Engineer: The target is a bacterial dipeptidyl-peptidase SH3 domain-containing protein from Sphingomonadaceae, possibly just one domain of it.

Target sequence: MGERPDPARHAYRKDLADVALAGRVIASHFAAPRSKTLSSAADLHQSPDENSERVARLDEGAPFAMLDSRGGWAWGYGGEDRKVGYVRVDALNG

Starting nanobody: QVQLVESGGGLVQAGGSLRLSCAASGLTSSIDVMGWFRQAPGKEREFVAAIQRAGNTQYADSVKGRFTISRDNSKNTQYLQMNSLKPEDTAVYYCAAYARRSRYTFDGELYWGQGTQVTVSS

The predicted pose of the binder on its target:
Amino acid sequence: MGERPDPARHAYRKDLADVALAGRVIASHFAAPRSKTLSSAADLHQSPDENSERVARLDEGAPFAMLDSRGGWAWGYGGEDRKVGYVRVDALNG
Amino acid sequence: QVQLVESGGGLVQAGGSLRLSCAASGLTSSIDVMGWFRQAPGKEREFVAAIQRAGNTQYADSVKGRFTISRDNSKNTQYLQMNSLKPEDTAVYYCAAYARRSRYTFDGELYWGQGTQVTVSS
């Protein structure tokens, strides 16, 4: 495995990382993902901004493993492919 | 000083069960996330299981359905029930915990235990 995990598939940023990455990344905080499901189709974005680059389109019913939720945006792993990005909280169940 | 102390490791035959415990001491704040990692000789440390304060759990695919993590928040202790053990589960198991450095700060720290050996014989 390389020195740094691929950020497109491993959820870490300076302030927060998936606890499964402990010992592999440096982050101020760690969390375990919470399982969510898309209640409506939505775009997965690279940043918490509707105008930011779209990483993927997630269909209704797709899984989303959420690590953080703030400012109307959820961050985590989107879809069966588990791509890292942001989705509107309004698009998630629960 | 924060310390994590694992217990419950040992030698067990394939198909058997073990229960690991990890007790945290020296904390002045609650533990947000607790978990287990393992490392077999010649391999990188890998994630096994984690549990958040609210009770949400996550498991590595290789242990789903066989291992169960739980926590007792009043004792700052977590448990890993390991059933249907396989020789591939042989490793040193490390307890981990993420908690604030004190109740007056927002900064957290990831703490590690010393590890406990689990050996599963065929």

How does the binder sit, numbering each chain sequentially?

Analyst: Its framework residues F37 and F47 rest on target A20, while F37, W112 and CDR3's L110 cover target A22. CDR1's V33 lies against target V19 and A31. CDR2 follows the target's A32 to R34 stretch, and CDR3's Y98 meets its S28 to F30. These structures and all the binding effects, however plausible, are computed rather than measured.

Engineer: Take N56T+Y98R+D107E. N56 leans on target R34, and D107 has no steady partner. Y98 hydrogen-bonds to target H29 and the S28 backbone, and packs against H29 and F30.

Analyst: This is predicted to bind worse. No reliable pose emerges, so the cause is unclear.

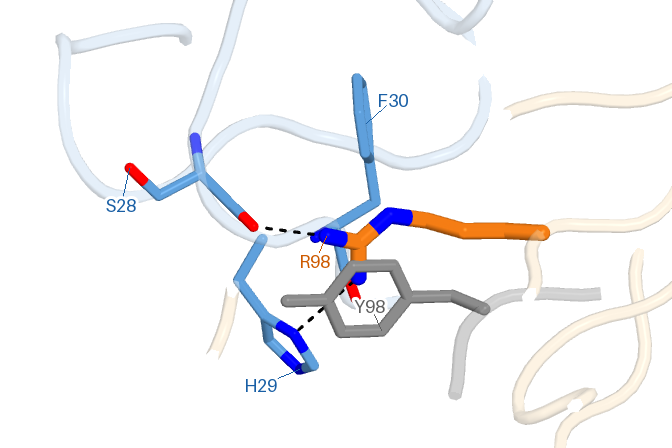
Y98R beside target S28, H29 and F30, with the old side chain gray, the new orange and target residues blue. The close-ups each come from a single predicted structure, whose polar contacts are dashed; a bond that most other predictions lack is treated as absent in the text.

Engineer: What about A54D+Q58N+R100L? In CDR2, A54 grazes target R34 and Q58 rests on target P33. CDR3's R100 lacks a stable contact.

Analyst: It is predicted to boost binding greatly and becomes the running best. D54 forms a salt bridge with R34, N58 and N56 both hydrogen-bond to the P33 backbone, and L100 brushes target H29. Pairing a charge and satisfying exposed backbone probably help, though the three mutations share the credit.

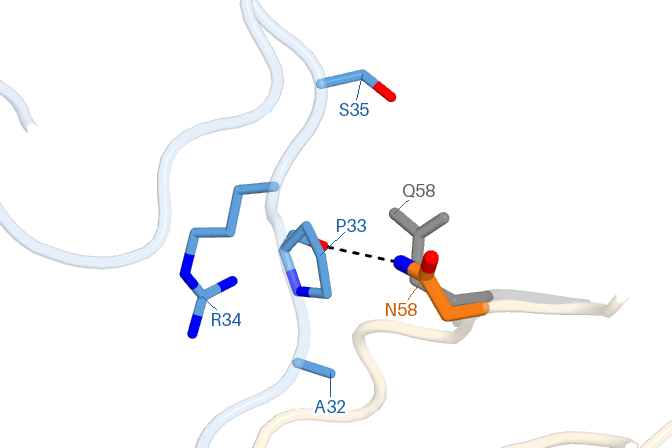
Q58N with target A32 through S35.

Engineer: From there, N56Y+G108Y? N56 has that backbone bond and contacts R34, while CDR3's G108 skims target S28.

Analyst: The pair is predicted to be very harmful. Y56 trades the P33 bond for bonds to target S35, and Y108 hardly reaches H29. Other bonds appear, but binder F106 loses its backbone bond to H29, and L110 leaves target F30. The added bulk may unsettle CDR3.

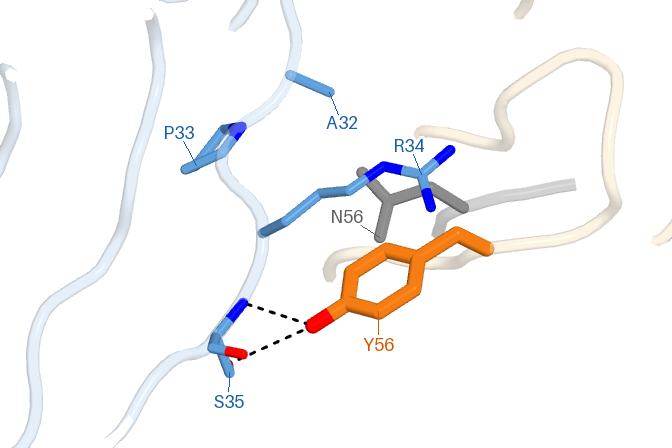
N56Y with target A32 through S35.

Engineer: And A50V+N58D? CDR2's A50 lightly touches target V19, and N58 bonds to and packs against P33.

Analyst: That is predicted to bind far worse, with no trustworthy pose. Aspartate lacks asparagine's hydrogen-bond donor, which may matter here, but valine could also be responsible.

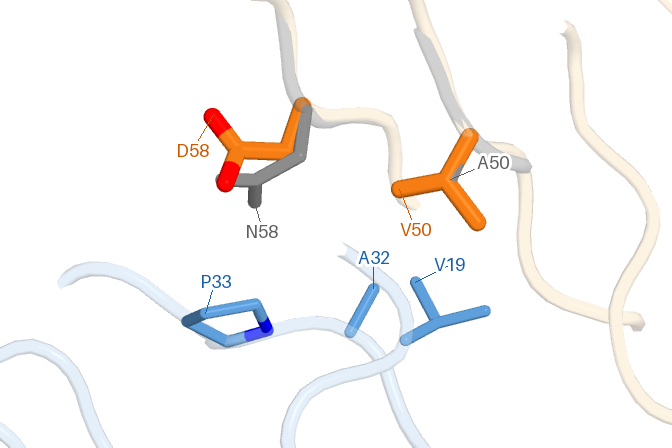
N58D and A50V overlaid on the earlier pose, near target V19, A32 and P33.

Engineer: D54S+G108K replaces the salt-bridge partner of R34 and the glycine near S28.

Analyst: It is predicted to diminish binding sharply, and its placement is uncertain. Removing this design's only bridge to R34 is a plausible cause, though the lysine may contribute.

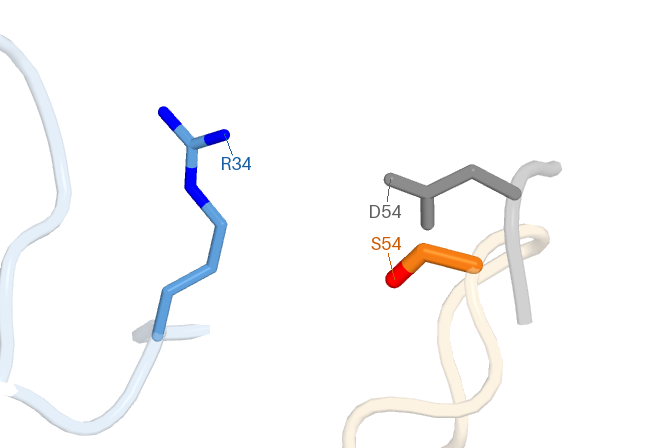
D54S beside target R34.

Engineer: Consider A50V+Y98A+G108Y, changing the light contacts with V19 and S28, and the ring against H29 and F30.

Analyst: These are predicted to be strongly deleterious. Without a dependable pose, I can't separate the lost ring from possible crowding elsewhere.

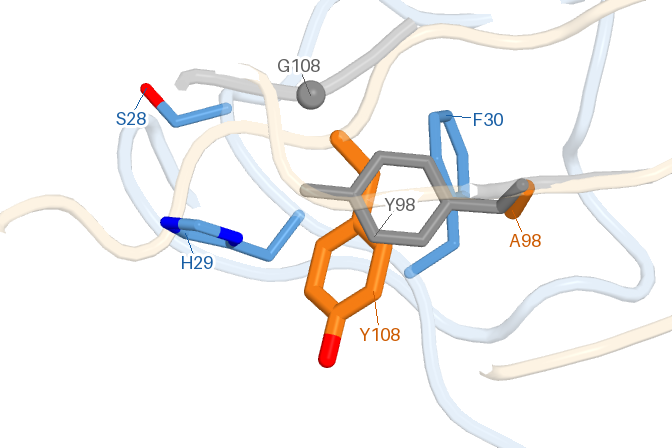
G108Y and Y98A overlaid on the earlier pose, near target S28, H29 and F30.

Engineer: How about Q52D+E109R? CDR2's Q52 sits against target A32, and CDR3's E109 makes no lasting contact.

Analyst: This is predicted to be beneficial and becomes the running best. D52 gives R34 a second salt bridge, V33 regains its packing on target A31, and R109 stays unengaged. Arginine can pair with two carboxylates, so D52 is the likelier contributor, though it isn't isolated.

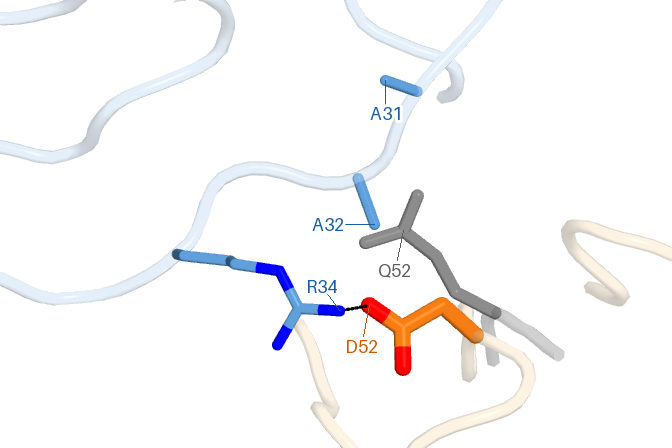
Q52D with target A31, A32 and R34.

Engineer: Then D52E+N58I+F106A? That alters the new bridge, a P33 backbone bond and F106's faint contact with H29.

Analyst: The variant is predicted to bind much worse and has no convincing pose. Glutamate keeps the charge but changes the reach, and isoleucine cannot hydrogen-bond through its side chain. Either could matter.

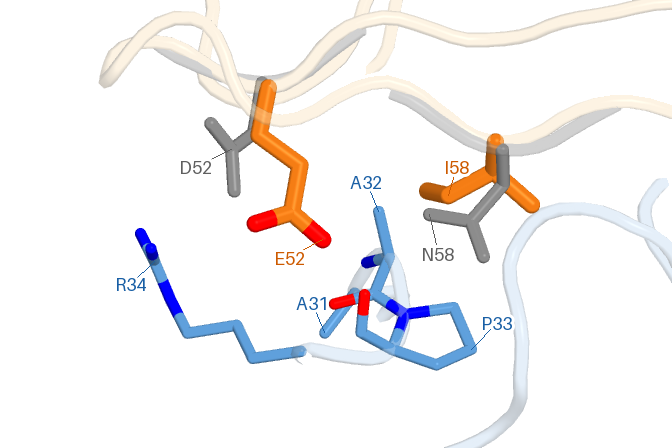
N58I and D52E overlaid on the earlier pose, near target A31 through R34.

Engineer: A50I+N58L puts aliphatic side chains where the binder grazes V19 and bonds to P33.

Analyst: It is predicted to be highly harmful, again without a settled pose. Losing N58's amide or crowding position 50 would each fit the earlier variants.

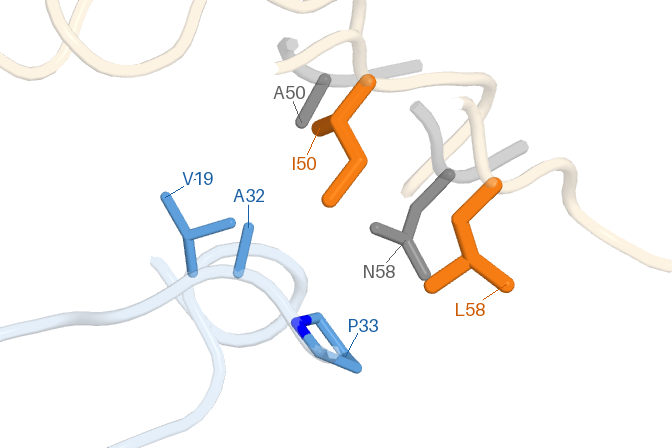
N58L and A50I near target V19, A32 and P33.

Engineer: What of D54S+Y98T+G108E? D54 bridges to R34, Y98 bonds to H29 and packs against it and F30, and G108 brushes S28 and H29.

Analyst: This is predicted to be neutral, so the running best stays. S54 hydrogen-bonds to R34, T98 keeps F30, and E108 has no regular partner. Binder R101 reaches H29 but nears the like charges of target R13 and R70. Having D52 may now cushion the loss of D54.

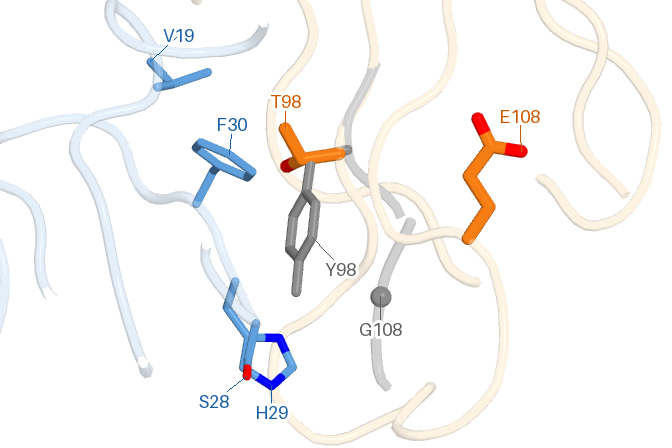
Y98T and G108E near target V19, S28, H29 and F30.

Engineer: Next is V33L+Y98L, at the valine against V19 and A31 and the tyrosine against H29 and F30.

Analyst: It is predicted to diminish binding. The pose shifts, with L33 keeping only V19 and L98 lying on F30 and A31. Binder D32 picks up R34, but both CDR2 salt bridges disappear, as does F37's contact with A20. The leucines probably disturb the binder's seating.

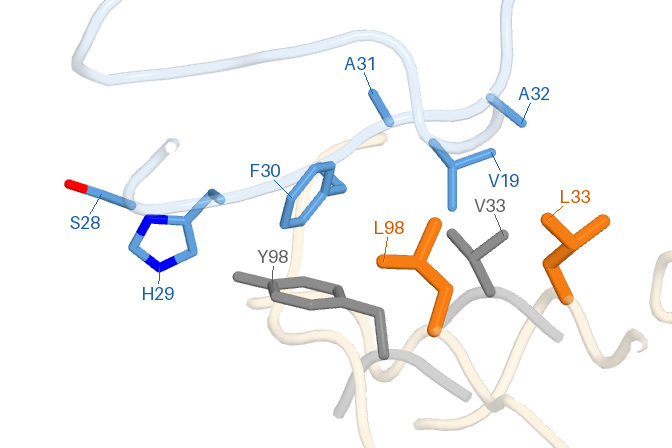
Y98L and V33L near target V19 and S28 through A32.

Engineer: And N56V+Y98F+F106P? N56 bonds to P33, Y98 bonds to H29, and F106 just reaches H29.

Analyst: That is predicted to bind far worse. V56 and F98 keep their packing but lose both hydrogen bonds, P106 makes no steady contact, and V33 leaves A31. Since the H29 bond seemed dispensable earlier, I suspect the lost N56 bond or proline's constraint on the loop.

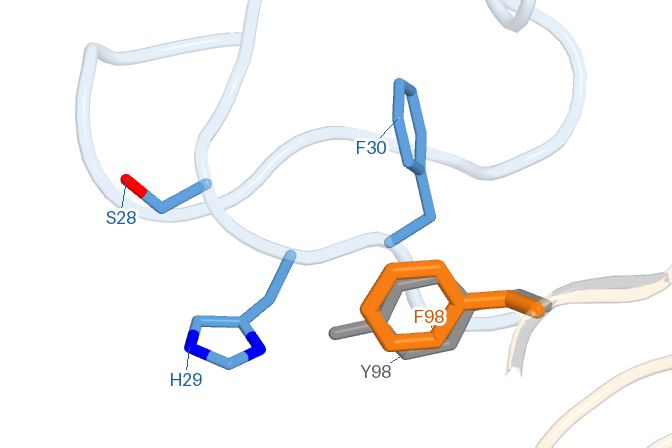
Y98F with target S28, H29 and F30.

Engineer: D52F+N56F+L110G changes an R34 bridge, a P33 bond and the leucine against A22 and F30.

Analyst: It is predicted to be severely deleterious, with no credible pose. Removing polar pairing and hydrophobic cover together may be too much.

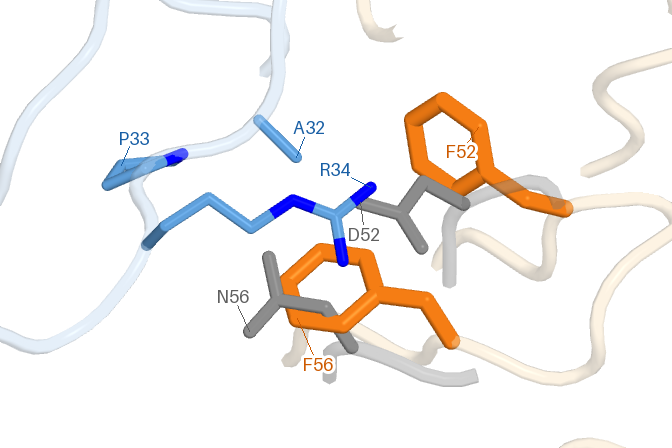
N56F and D52F near target A32, P33 and R34.

Engineer: What about Y98L+D107E? Y98 holds H29 and F30, while D107 only skims H29.

Analyst: The pair is predicted to diminish binding greatly. In a different pose, L98 contacts F30 and A31, and E107 meets H29 close to target D68. Repulsion between those acids may add to the cost. Both variants carrying L98 move the binder.

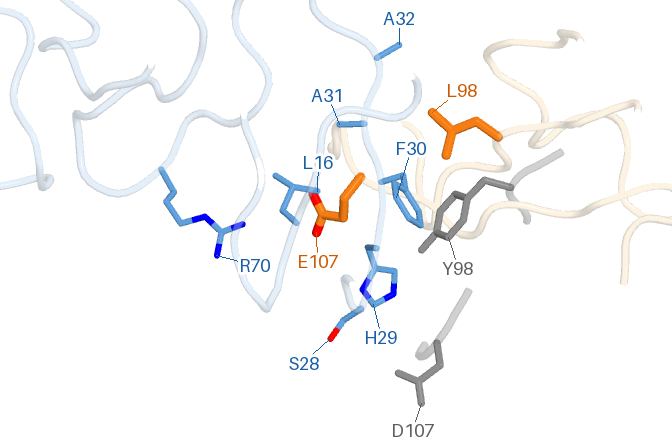
Y98L and D107E near target L16, S28 through A32, and R70.

Engineer: Consider D54Y+N56Y+Y98E, at the contacts with R34, P33, and H29 and F30.

Analyst: It is predicted to bind much worse, and the pose is unresolved. Three interface residues change chemistry at once, so none can be singled out.

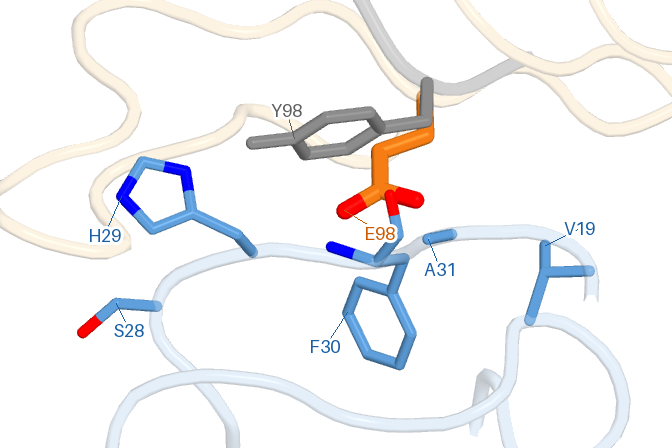
Y98E overlaid on the earlier pose, near target V19 and S28 through A31.

Engineer: And D32V+Y98S+F106Y? CDR1's D32 grazes F30, Y98 holds H29 and F30, and F106 brushes H29.

Analyst: This is predicted to be harmless, with no clear gain, so it isn't kept. S98 retains F30, V32 still grazes it, and Y106 skims S28. V33 moves from A31 to F30, and N56 gains a bond to the A32 backbone. A small hydroxyl residue at 98 again seems tolerable, at least with these companions.

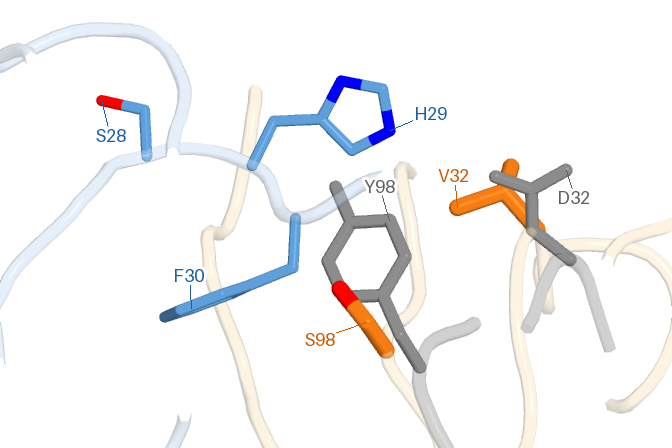
Y98S and D32V near target S28, H29 and F30.

Engineer: D54E+N56Q+D107G lengthens the residues meeting R34 and P33, and removes a side chain near H29.

Analyst: It is predicted to be harmful. E54 keeps the salt bridge but not the packing, Q56 loses the P33 bond, and G107 merely brushes S28 and H29. Side-chain length in CDR2 seems to matter alongside chemistry.

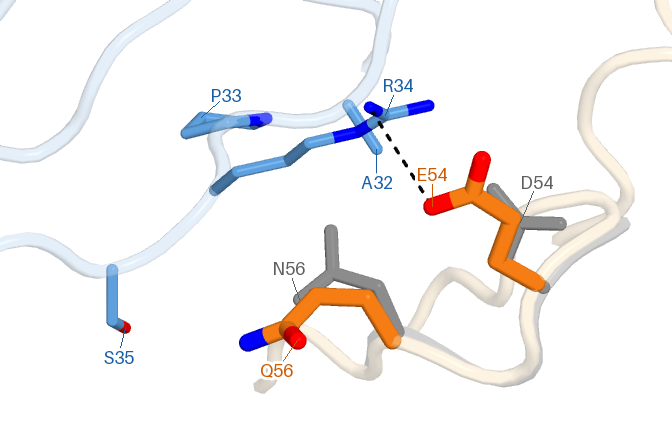
N56Q and D54E with target A32 through S35.

Engineer: How does V33M+N56I fare? V33 lies against V19 and A31, and N56 contacts P33 and R34.

Analyst: It is predicted to bind far worse. M33 spreads across target V19 and F30 through A32, and binder E44 bridges to target R24. However, I56 loses the P33 bond and N58 stops packing there. The extra contacts apparently cannot offset that loosening.

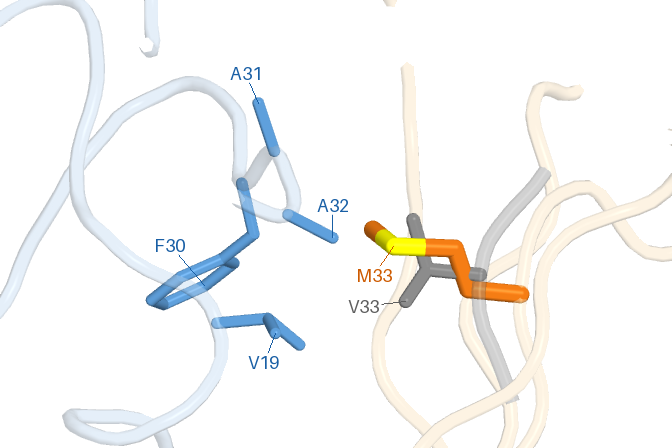
V33M with target V19, F30, A31 and A32.

Engineer: And D32E+Y98W+L110A? D32 grazes F30, Y98 holds H29 and F30, and L110 covers A22 and F30.

Analyst: These are predicted to be deleterious. The pose shifts, W98 lies on V19 and F30, and E32 and A110 lose contact. F106 engages F30, but V33 leaves V19 and A31. The larger ring may displace V33, while alanine probably gives up useful packing.

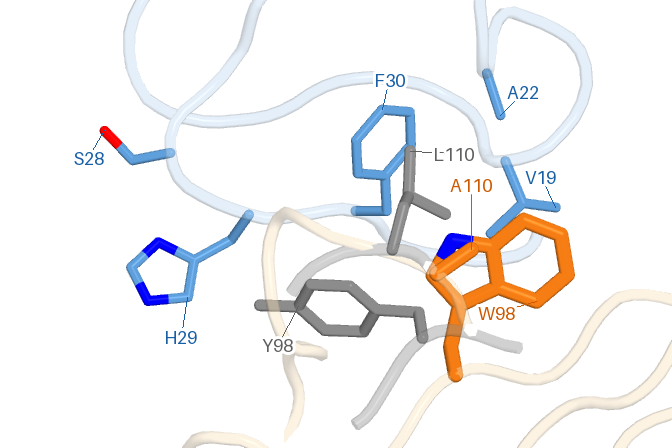
Y98W and L110A near target V19, A22, S28, H29 and F30.

Engineer: Which design is best overall?

Analyst: The one carrying Q52D+A54D+Q58N+R100L+E109R. It is predicted to bind far better than the start, with moderate confidence in its interface.

Final sequence: QVQLVESGGGLVQAGGSLRLSCAASGLTSSIDVMGWFRQAPGKEREFVAAIDRDGNTNYADSVKGRFTISRDNSKNTQYLQMNSLKPEDTAVYYCAAYALRSRYTFDGRLYWGQGTQVTVSS

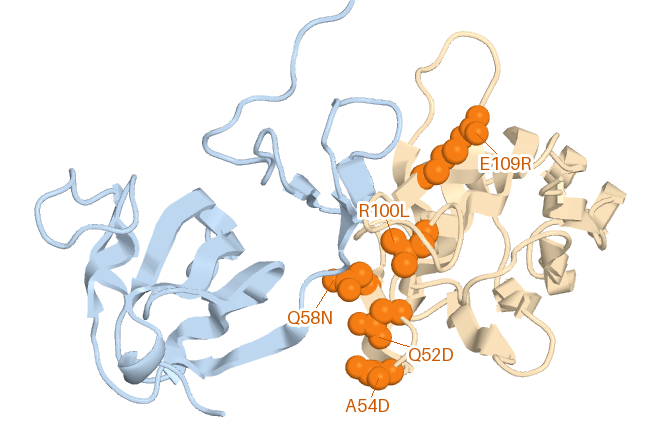
The final complex, with the target pale blue, the binder pale orange and side chains differing from the start as orange spheres.

Engineer: What does this target want from a binder?

Analyst: The predictions favor short polar side chains in CDR2: aspartates at 52 and 54 for target R34, and asparagines at 56 and 58 for the target's P33 backbone. Every variant replacing either asparagine is predicted to bind worse, though always alongside other mutations.

They also favor keeping binder V33, F37, F47, L110 and W112 over the target's hydrophobic V19, A20, A22, F30 and A31. Tyrosine suits binder position 98, with serine or threonine tolerated in some combinations.

With the same caution about combined mutations, they argue against enlarging binder residues 33 and 50, lengthening CDR2's polar side chains or making them hydrophobic, shrinking L110, and putting leucine, tryptophan or a charge at 98.